# Reading a Toxin's Arginine: Sixteen Positions of Doubt on a Nanobody(Please discard the title line above, which miscounts; the document starts here.)

# Reading a Toxin's Arginine: Mutations in a Nanobody Interface

One arginine stands out on this target. It sits on a helix, carries a positive charge, and invites a binder to answer with a negative one. The target is a RelE/StbE-family mRNA interferase toxin from a Parcubacteria group bacterium; toxins of this family cut messenger RNA. The binder is a nanobody, a single antibody domain that makes contact mainly through three loops, CDR1 to CDR3. Structures and rankings alike are computed, not measured, so every effect on binding here is a prediction.

Target sequence: MRISRIYYTKHFNRAYKKFSKDIQQQVRDREALFLADCFDSRLETHKLGGKLKGFWVFSITRKYRILFVFEDNKEVTFLDIDDHDLYR

Starting nanobody sequence: QVQLQESGGGSVQAGGSLRLSCVASGSFSEKQPVDWYRQAPGKQRELVAGILLGILTDYGDFVKGRFTISRDNAKNTVYLQMDSLKPEDTAVYYCAADADKNYRGGPDYWGHGTQVTVSS

Computed backbone of the complex, before any changes:
Amino acid sequence: MRISRIYYTKHFNRAYKKFSKDIQQQVRDREALFLADCFDSRLETHKLGGKLKGFWVFSITRKYRILFVFEDNKEVTFLDIDDHDLYR
Amino acid sequence: QVQLQESGGGSVQAGGSLRLSCVASGSFSEKQPVDWYRQAPGKQRELVAGILLGILTDYGDFVKGRFTISRDNAKNTVYLQMDSLKPEDTAVYYCAADADKNYRGGPDYWGHGTQVTVSS
């Protein structure tokens, strides 16, 4: 599914700024894949349960994932980027 | 309409601890972003801590593990536990919240602030 627009929360922007330039570049690279097809198999995009029911993650690296939510009209909002073990 | 009231400020010696509370009233859900900000005289207001979805936390760089934000949904209260306080932590601390589902905007609501004074 092609994504038409990405919105960024204050929380996401604050988390993103704390990462190294190398990780930030990998975020940009993975964001390009996500825009083209948010279910690209390389992203390992999947839905969360529990307290994060209704939210989704995709992989940036083996360690880091982006937490996001679908909006209307093929838009998404990025909420957080953190260690994938925190989103299990 | 959301109203925010801070409490728990006061004077403490360096190395001490304080726990600030932010009580929310009105239409307030556990998923609304809540932040703590601080402002010292002559300085710009700065982020201390934020909590999103009731569980996702972040902190200003100066915190360095000394403060902890948490939320008690039963009491509609967000806490800031401040440990290992330093004189440079002296400021007015403000609670702020975004409107429900306003992930991209805000803060929409502000408390009146509570004074924290840390003496050497």

Residues are numbered sequentially along each chain. The arginine is the target's R14, with K10 and H11 on the same helix. Beside them lies a strand surface including V69, T77 and L79. In the starting model, the binder's D35 (CDR1) and D58 (CDR2) form salt bridges with R14, and D98 (CDR3) forms one with K10. Binder leucines L52, L53 and L56 supply greasy contacts. The starting nanobody is the first working design.

## Step 1: D35I, L56P, G106Y

D35 pairs with the target's R14, L56 rests on H11, and G106 in CDR3 only brushes K10. What happens when all three change?

Result: The triple mutant underperforms in silico by a wide margin, and the working design stays. The model gives no reliable pose, so new contacts cannot be read. One likely factor is that isoleucine has no charge to offer R14, but the three mutations are not separated.

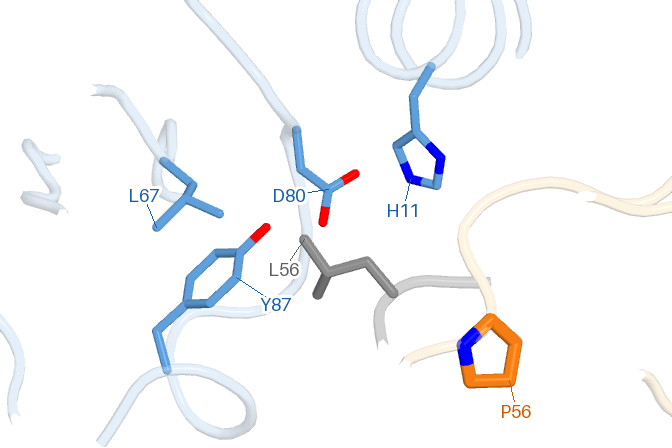
L56P, with the old side chain in gray, the new one in orange and the target's H11, L67, D80 and Y87 in blue; the variant is laid onto the earlier design's pose. Dashes in these pictures mark polar contacts in a single prediction; the text follows the consensus of the predictions, so the two can differ.

## Step 2: D58E

D58 packs against the target's H11 and bridges to R14. Does glutamate, with the same charge on a longer side chain, do the same job?

Result: Predicted affinity holds about level, so D58 stays. E58 keeps the salt bridge with R14, packs on both R14 and H11, and adds a hydrogen bond to H11. The preserved negative charge probably explains the tie.

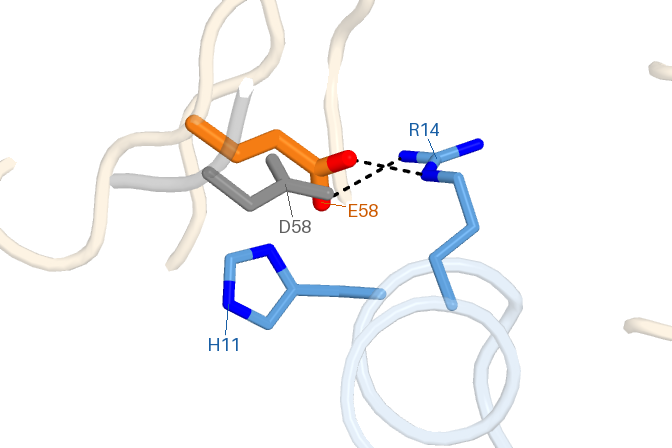
D58E beside the target's H11 and R14.

## Step 3: L52F, Y59L, D98E

L52 in CDR2 packs on the target's H11 and L79, Y59 grazes K18, and D98 bridges to K10. Can this trio be exchanged together?

Result: The variant ranks worse, and none of its mutations is carried forward. Without a dependable pose, the contacts cannot explain the drop or show which mutation matters.

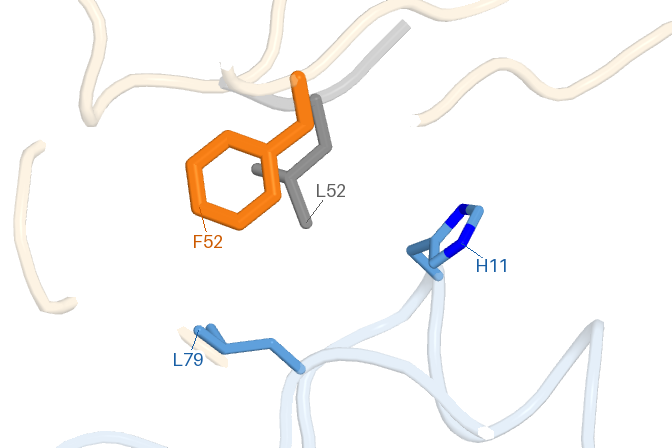
L52F beside the target's H11 and L79.

## Step 4: D58G

D58 again, with its salt bridge to the target's R14 and its packing on H11. What if the side chain is removed altogether?

Result: The change is predicted to be strongly harmful, and D58 remains. No trustworthy pose emerges, but glycine has no side chain with which to pair with R14, a likely reason for the fall.

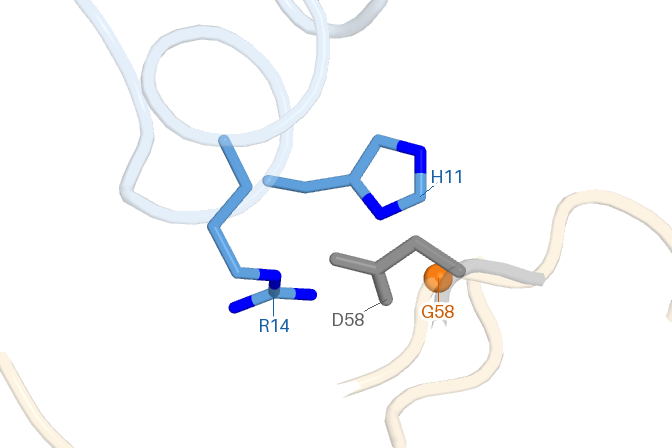
D58G beside the target's H11 and R14.

## Step 5: T57V, R104Q

T57 in CDR2 skims the target's H11, while R104 in CDR3 skims Y8. Do such light contacts matter?

Result: The pair is predicted to be harmless, ranking about even, and the working design is unchanged. V57 still only skims H11, and Q104 finds no lasting contact. Probably little changes because little was being held.

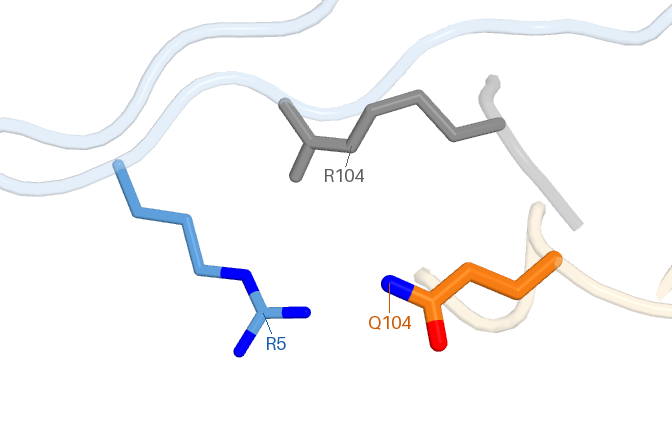
R104Q near the target's R5, with the old binder laid onto the new pose.

## Step 6: P33E, N102F

Neither P33 in CDR1 nor N102 in CDR3 has a steady contact with the target. What could an acid and an aromatic ring do there?

Result: The double mutant outperforms in silico, and both mutations join the working design. E33 forms a salt bridge with the target's R14 and packs on K10; F102 packs on T9, V69, T77 and L79. Added charge pairing and greasy surface plausibly help, though L52 loses its contacts with H11 and L79, and the two mutations' shares are unknown.

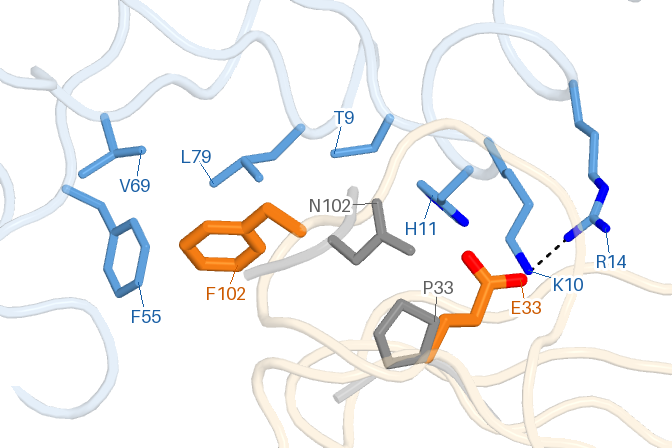
P33E and N102F among the target's T9, K10, H11, R14, F55, V69 and L79, with the old binder laid onto the new pose.

## Step 7: L52T, L53M

In the working design, binder L52 packs on the target's T9, and L53 on the target's F55. How do a smaller polar residue and a flexible greasy one compare?

Result: The modelled interaction gets weaker, so both leucines stay. T52 touches T9 and H11, and M53 reaches F55 and L79. New contacts appear elsewhere too, but L56 loses D80, D58 loses its packing on R14, and F102 loses L79. Those losses may outweigh the gains.

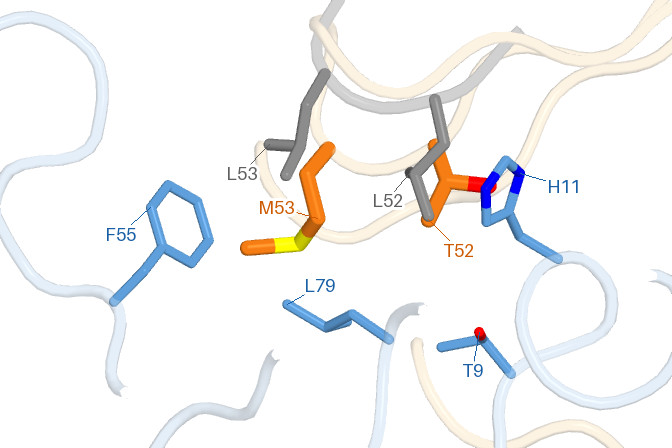
L52T and L53M beside the target's T9, H11, F55 and L79.

## Step 8: D98E, F102W, R104I

D98 bridges to the target's K10, F102 covers T9, V69, T77 and L79, and R104 packs on Y7 and Y8. Would a longer acid, a larger ring and a greasy chain serve as well?

Result: This combination ranks worse, and the working design stands. E98 keeps the K10 bridge. W102 gains a hydrogen bond to E71 but gives up V69, while I104 merely grazes Y8 and N13. The weakened contact at 104 is one possible cause, not an isolated one.

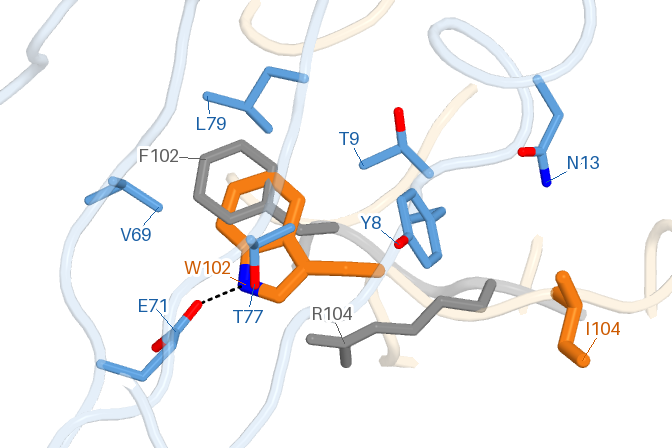
F102W and R104I near the target's Y8, T9, N13, V69, E71, T77 and L79.

## Step 9: P107E

P107, late in CDR3, just grazes the target's K10. What does a negative charge do here?

Result: Predicted affinity rises, and E107 is carried forward. Yet E107 itself has no steady target contact. Instead its neighbor D108 gains a salt bridge with K10, while D35 loses its own and E33 no longer packs there. Any benefit is therefore probably indirect.

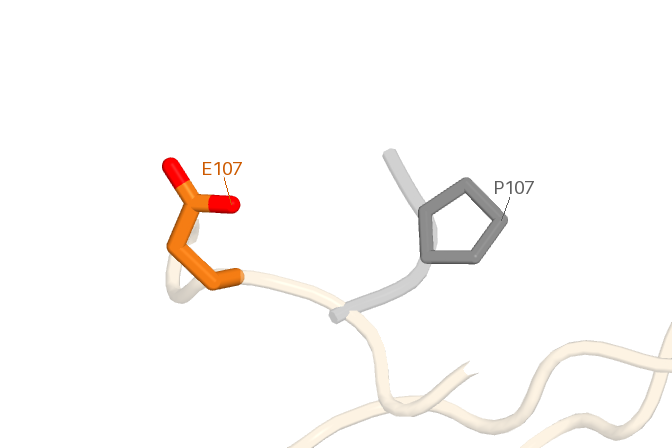
P107E, with the old binder laid onto the new pose; no target residue is close enough to be drawn.

## Step 10: I55F, K101P

Binder I55 in CDR2 packs on the target's L52, and K101 in CDR3 touches nothing steadily. What do a ring and a proline change?

Result: The new pair ranks better than the working design and replaces it. F55 packs on the target's L52 and also L67; P101 still makes no steady contact. The larger greasy surface at 55 is a plausible reason, but the proline's share is untested.

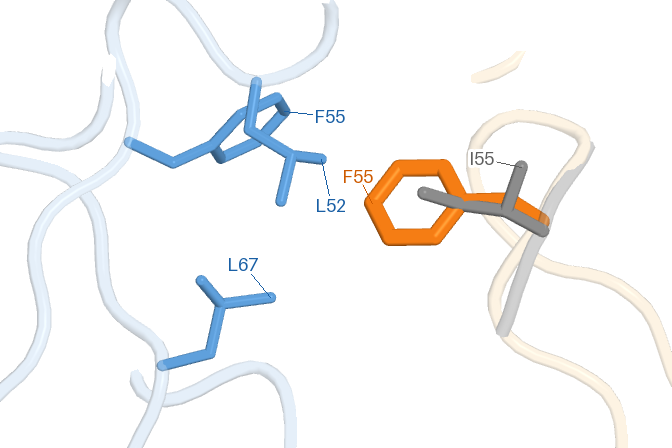
I55F beside the target's L52, F55 and L67.

## Step 11: E30D, D35N, Y103G

E30 in CDR1 has no steady contact, D35 bridges to the target's R14, and Y103 in CDR3 packs on T9 and K10. Can the last two give up charge and bulk?

Result: In silico, this triple mutant outperforms its parent, and all three mutations are kept. N35 holds R14 by a hydrogen bond, while D30 and G103 make no steady contact. E33 now packs on K10 and H11. The contacts do not settle why the whole improves, or which mutation deserves the credit.

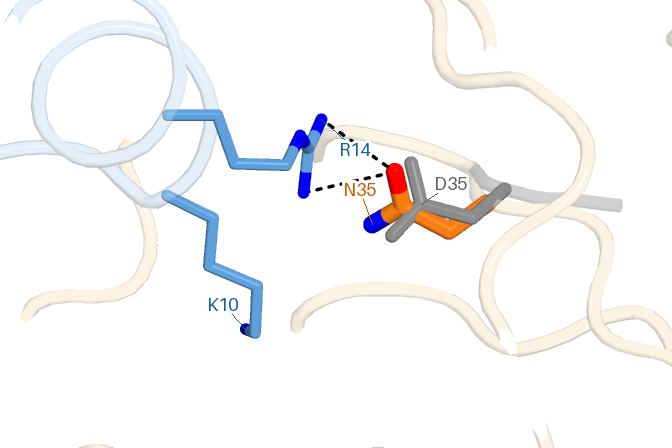
D35N beside the target's K10 and R14.

## Step 12: N35D, L53Y, D98K

N35 hydrogen-bonds to the target's R14, binder L53 packs on the target's F55, and D98 bridges to K10. What if 35 regains its acid, 53 gains a ring, and 98 reverses its charge?

Result: A large predicted loss follows, and the working design is retained. D35 bridges to K10 and R14, and Y53 packs on F55 and L79. K98, however, trades a salt bridge with K10 for mere packing. Two like charges there probably hurt, though the mutations came together.

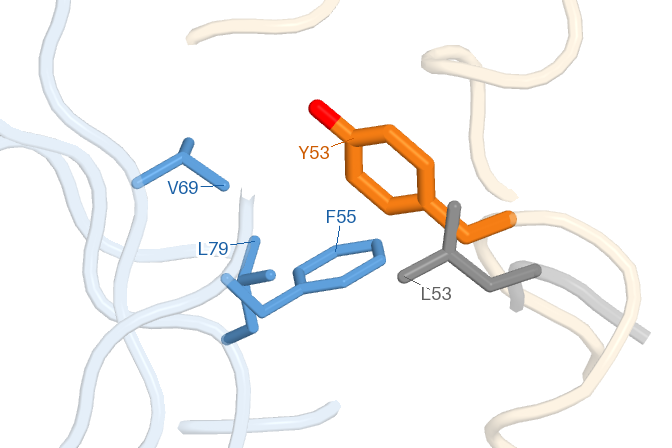
L53Y beside the target's F55, V69 and L79.

## Step 13: F55W

Binder F55 packs on the target's L52. Is there room for a still larger ring?

Result: Tryptophan ranks about the same, so F55 remains. W55 packs on the target's L52 and L67, but L56 loses L67 and D58 loses its packing on R14. Gains and losses may roughly cancel.

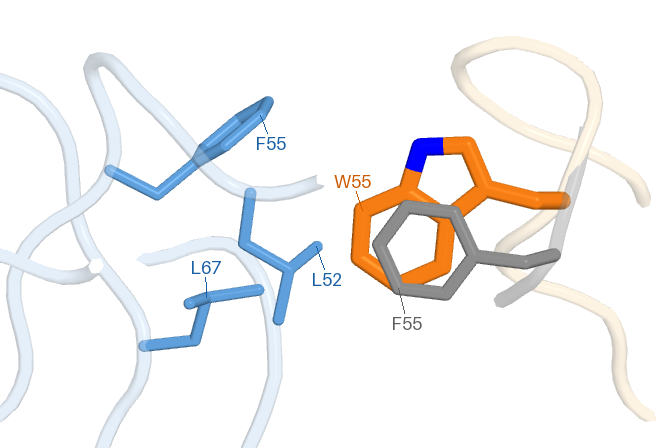
F55W beside the target's L52, F55 and L67.

## Step 14: F55I, R104H

Binder F55 packs on the target's L52. R104 now packs on and hydrogen-bonds to Y7, with salt bridges to E71 and E75. How much of this must be kept?

Result: The modelled interaction is essentially unchanged, and the working design stays. I55 still packs on L52. H104 packs on Y7 and E71 and hydrogen-bonds to E71 and T77. Histidine's remaining polar contacts may compensate for the lost salt bridges.

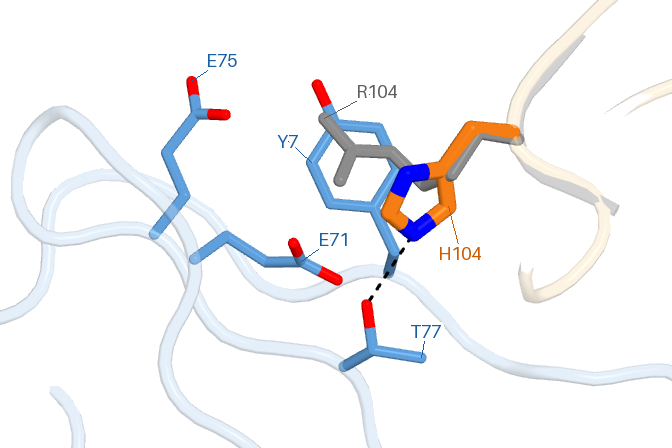
R104H beside the target's Y7, E71, E75 and T77.

## Step 15: G50E, F55W

G50 in CDR2 brushes the target's R14, and binder F55 packs on the target's L52. Does another acid near R14 help?

Result: The double mutant is predicted to be severely harmful and is set aside. E50 does bridge to R14 and contacts H11, and W55 packs on L52 and L67. But N35 loses its hydrogen bond to R14, and D58 its packing on H11. Since F55W alone ranks level, G50E is the likelier culprit, perhaps by displacing contacts already in place.

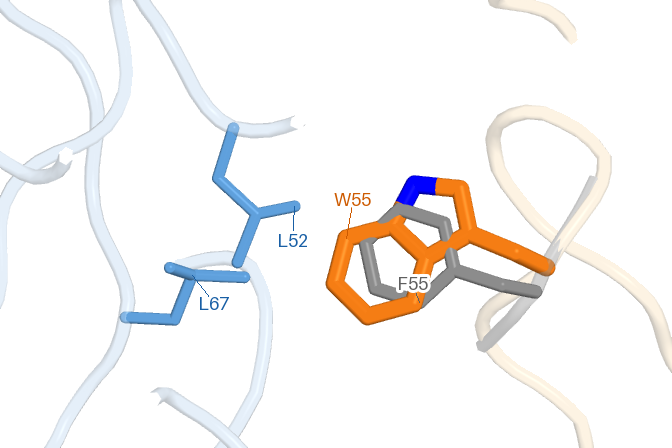
F55W beside the target's L52 and L67.

## Step 16: F55Q, R104L

Binder F55 packs on the target's L52, while R104 contacts Y7 and bridges to E71 and E75. Can a polar chain and an uncharged one take over?

Result: Predicted affinity falls, and neither mutation is adopted. Q55 still packs on L52, but L104 keeps only its packing on Y7. Leucine cannot pair with the two acids, a likely contributor, although Q55 may share the blame.

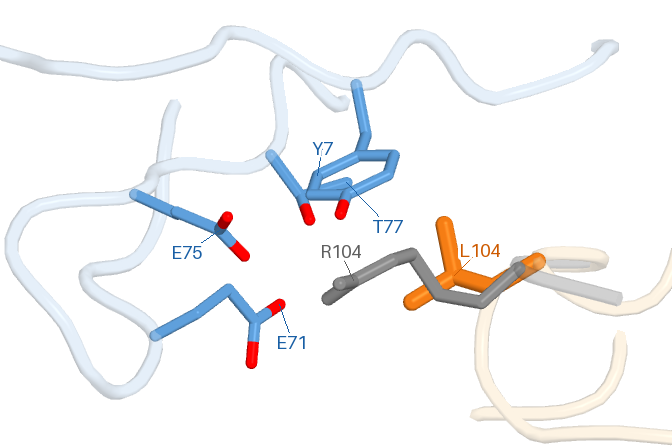
R104L beside the target's Y7, E71, E75 and T77.

## The final design

The best design overall is the one reached at step 11. It carries E30D, P33E, D35N, I55F, K101P, N102F, Y103G and P107E, and is predicted to rank far better than the start.

Final nanobody sequence: QVQLQESGGGSVQAGGSLRLSCVASGSFSDKQEVNWYRQAPGKQRELVAGILLGFLTDYGDFVKGRFTISRDNAKNTVYLQMDSLKPEDTAVYYCAADADPFGRGGEDYWGHGTQVTVSS

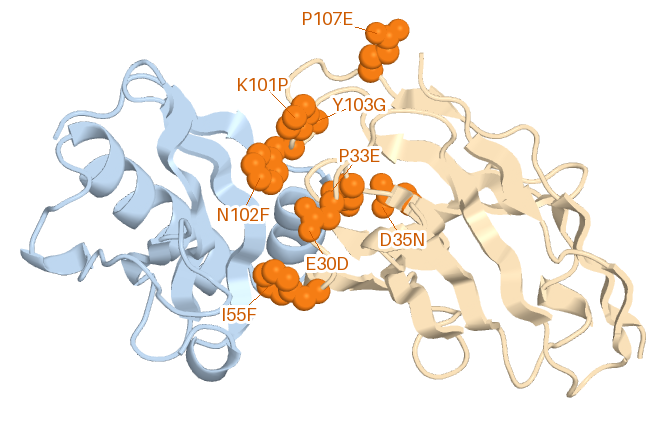
The whole final complex, with the target in pale blue, the binder in pale orange, and the side chains that differ from the start as orange spheres.

## What this target wants from a binder

Around the target's R14, the predictions favor acids at binder positions 33 and 58. At 58, aspartate and glutamate rank alike, while glycine is far worse. At 35, asparagine serves in the best design. More acid is not automatically better: glutamate at 50 reaches R14, yet its step ranks far worse.

For K10, they favor keeping aspartate at 98. Glutamate appears there only in losing combinations, and lysine in a badly losing one, so the evidence is suggestive. Glutamate at 107 helps by itself without touching the target.

On the greasy side, phenylalanine at 102 covers T9, V69, T77 and L79. Position 55 tolerates phenylalanine or tryptophan, and apparently isoleucine; glutamine is doubtful. Leucines at 52, 53 and 56 are the safer choice, though their replacements were never tested alone.

At 104, the predictions favor arginine facing E71 and E75, with histidine a possible substitute. Purely greasy side chains there appear only in losing combinations. The broad lesson is to match charge with opposite charge, cover the greasy strand surface, and avoid disturbing contacts that already work.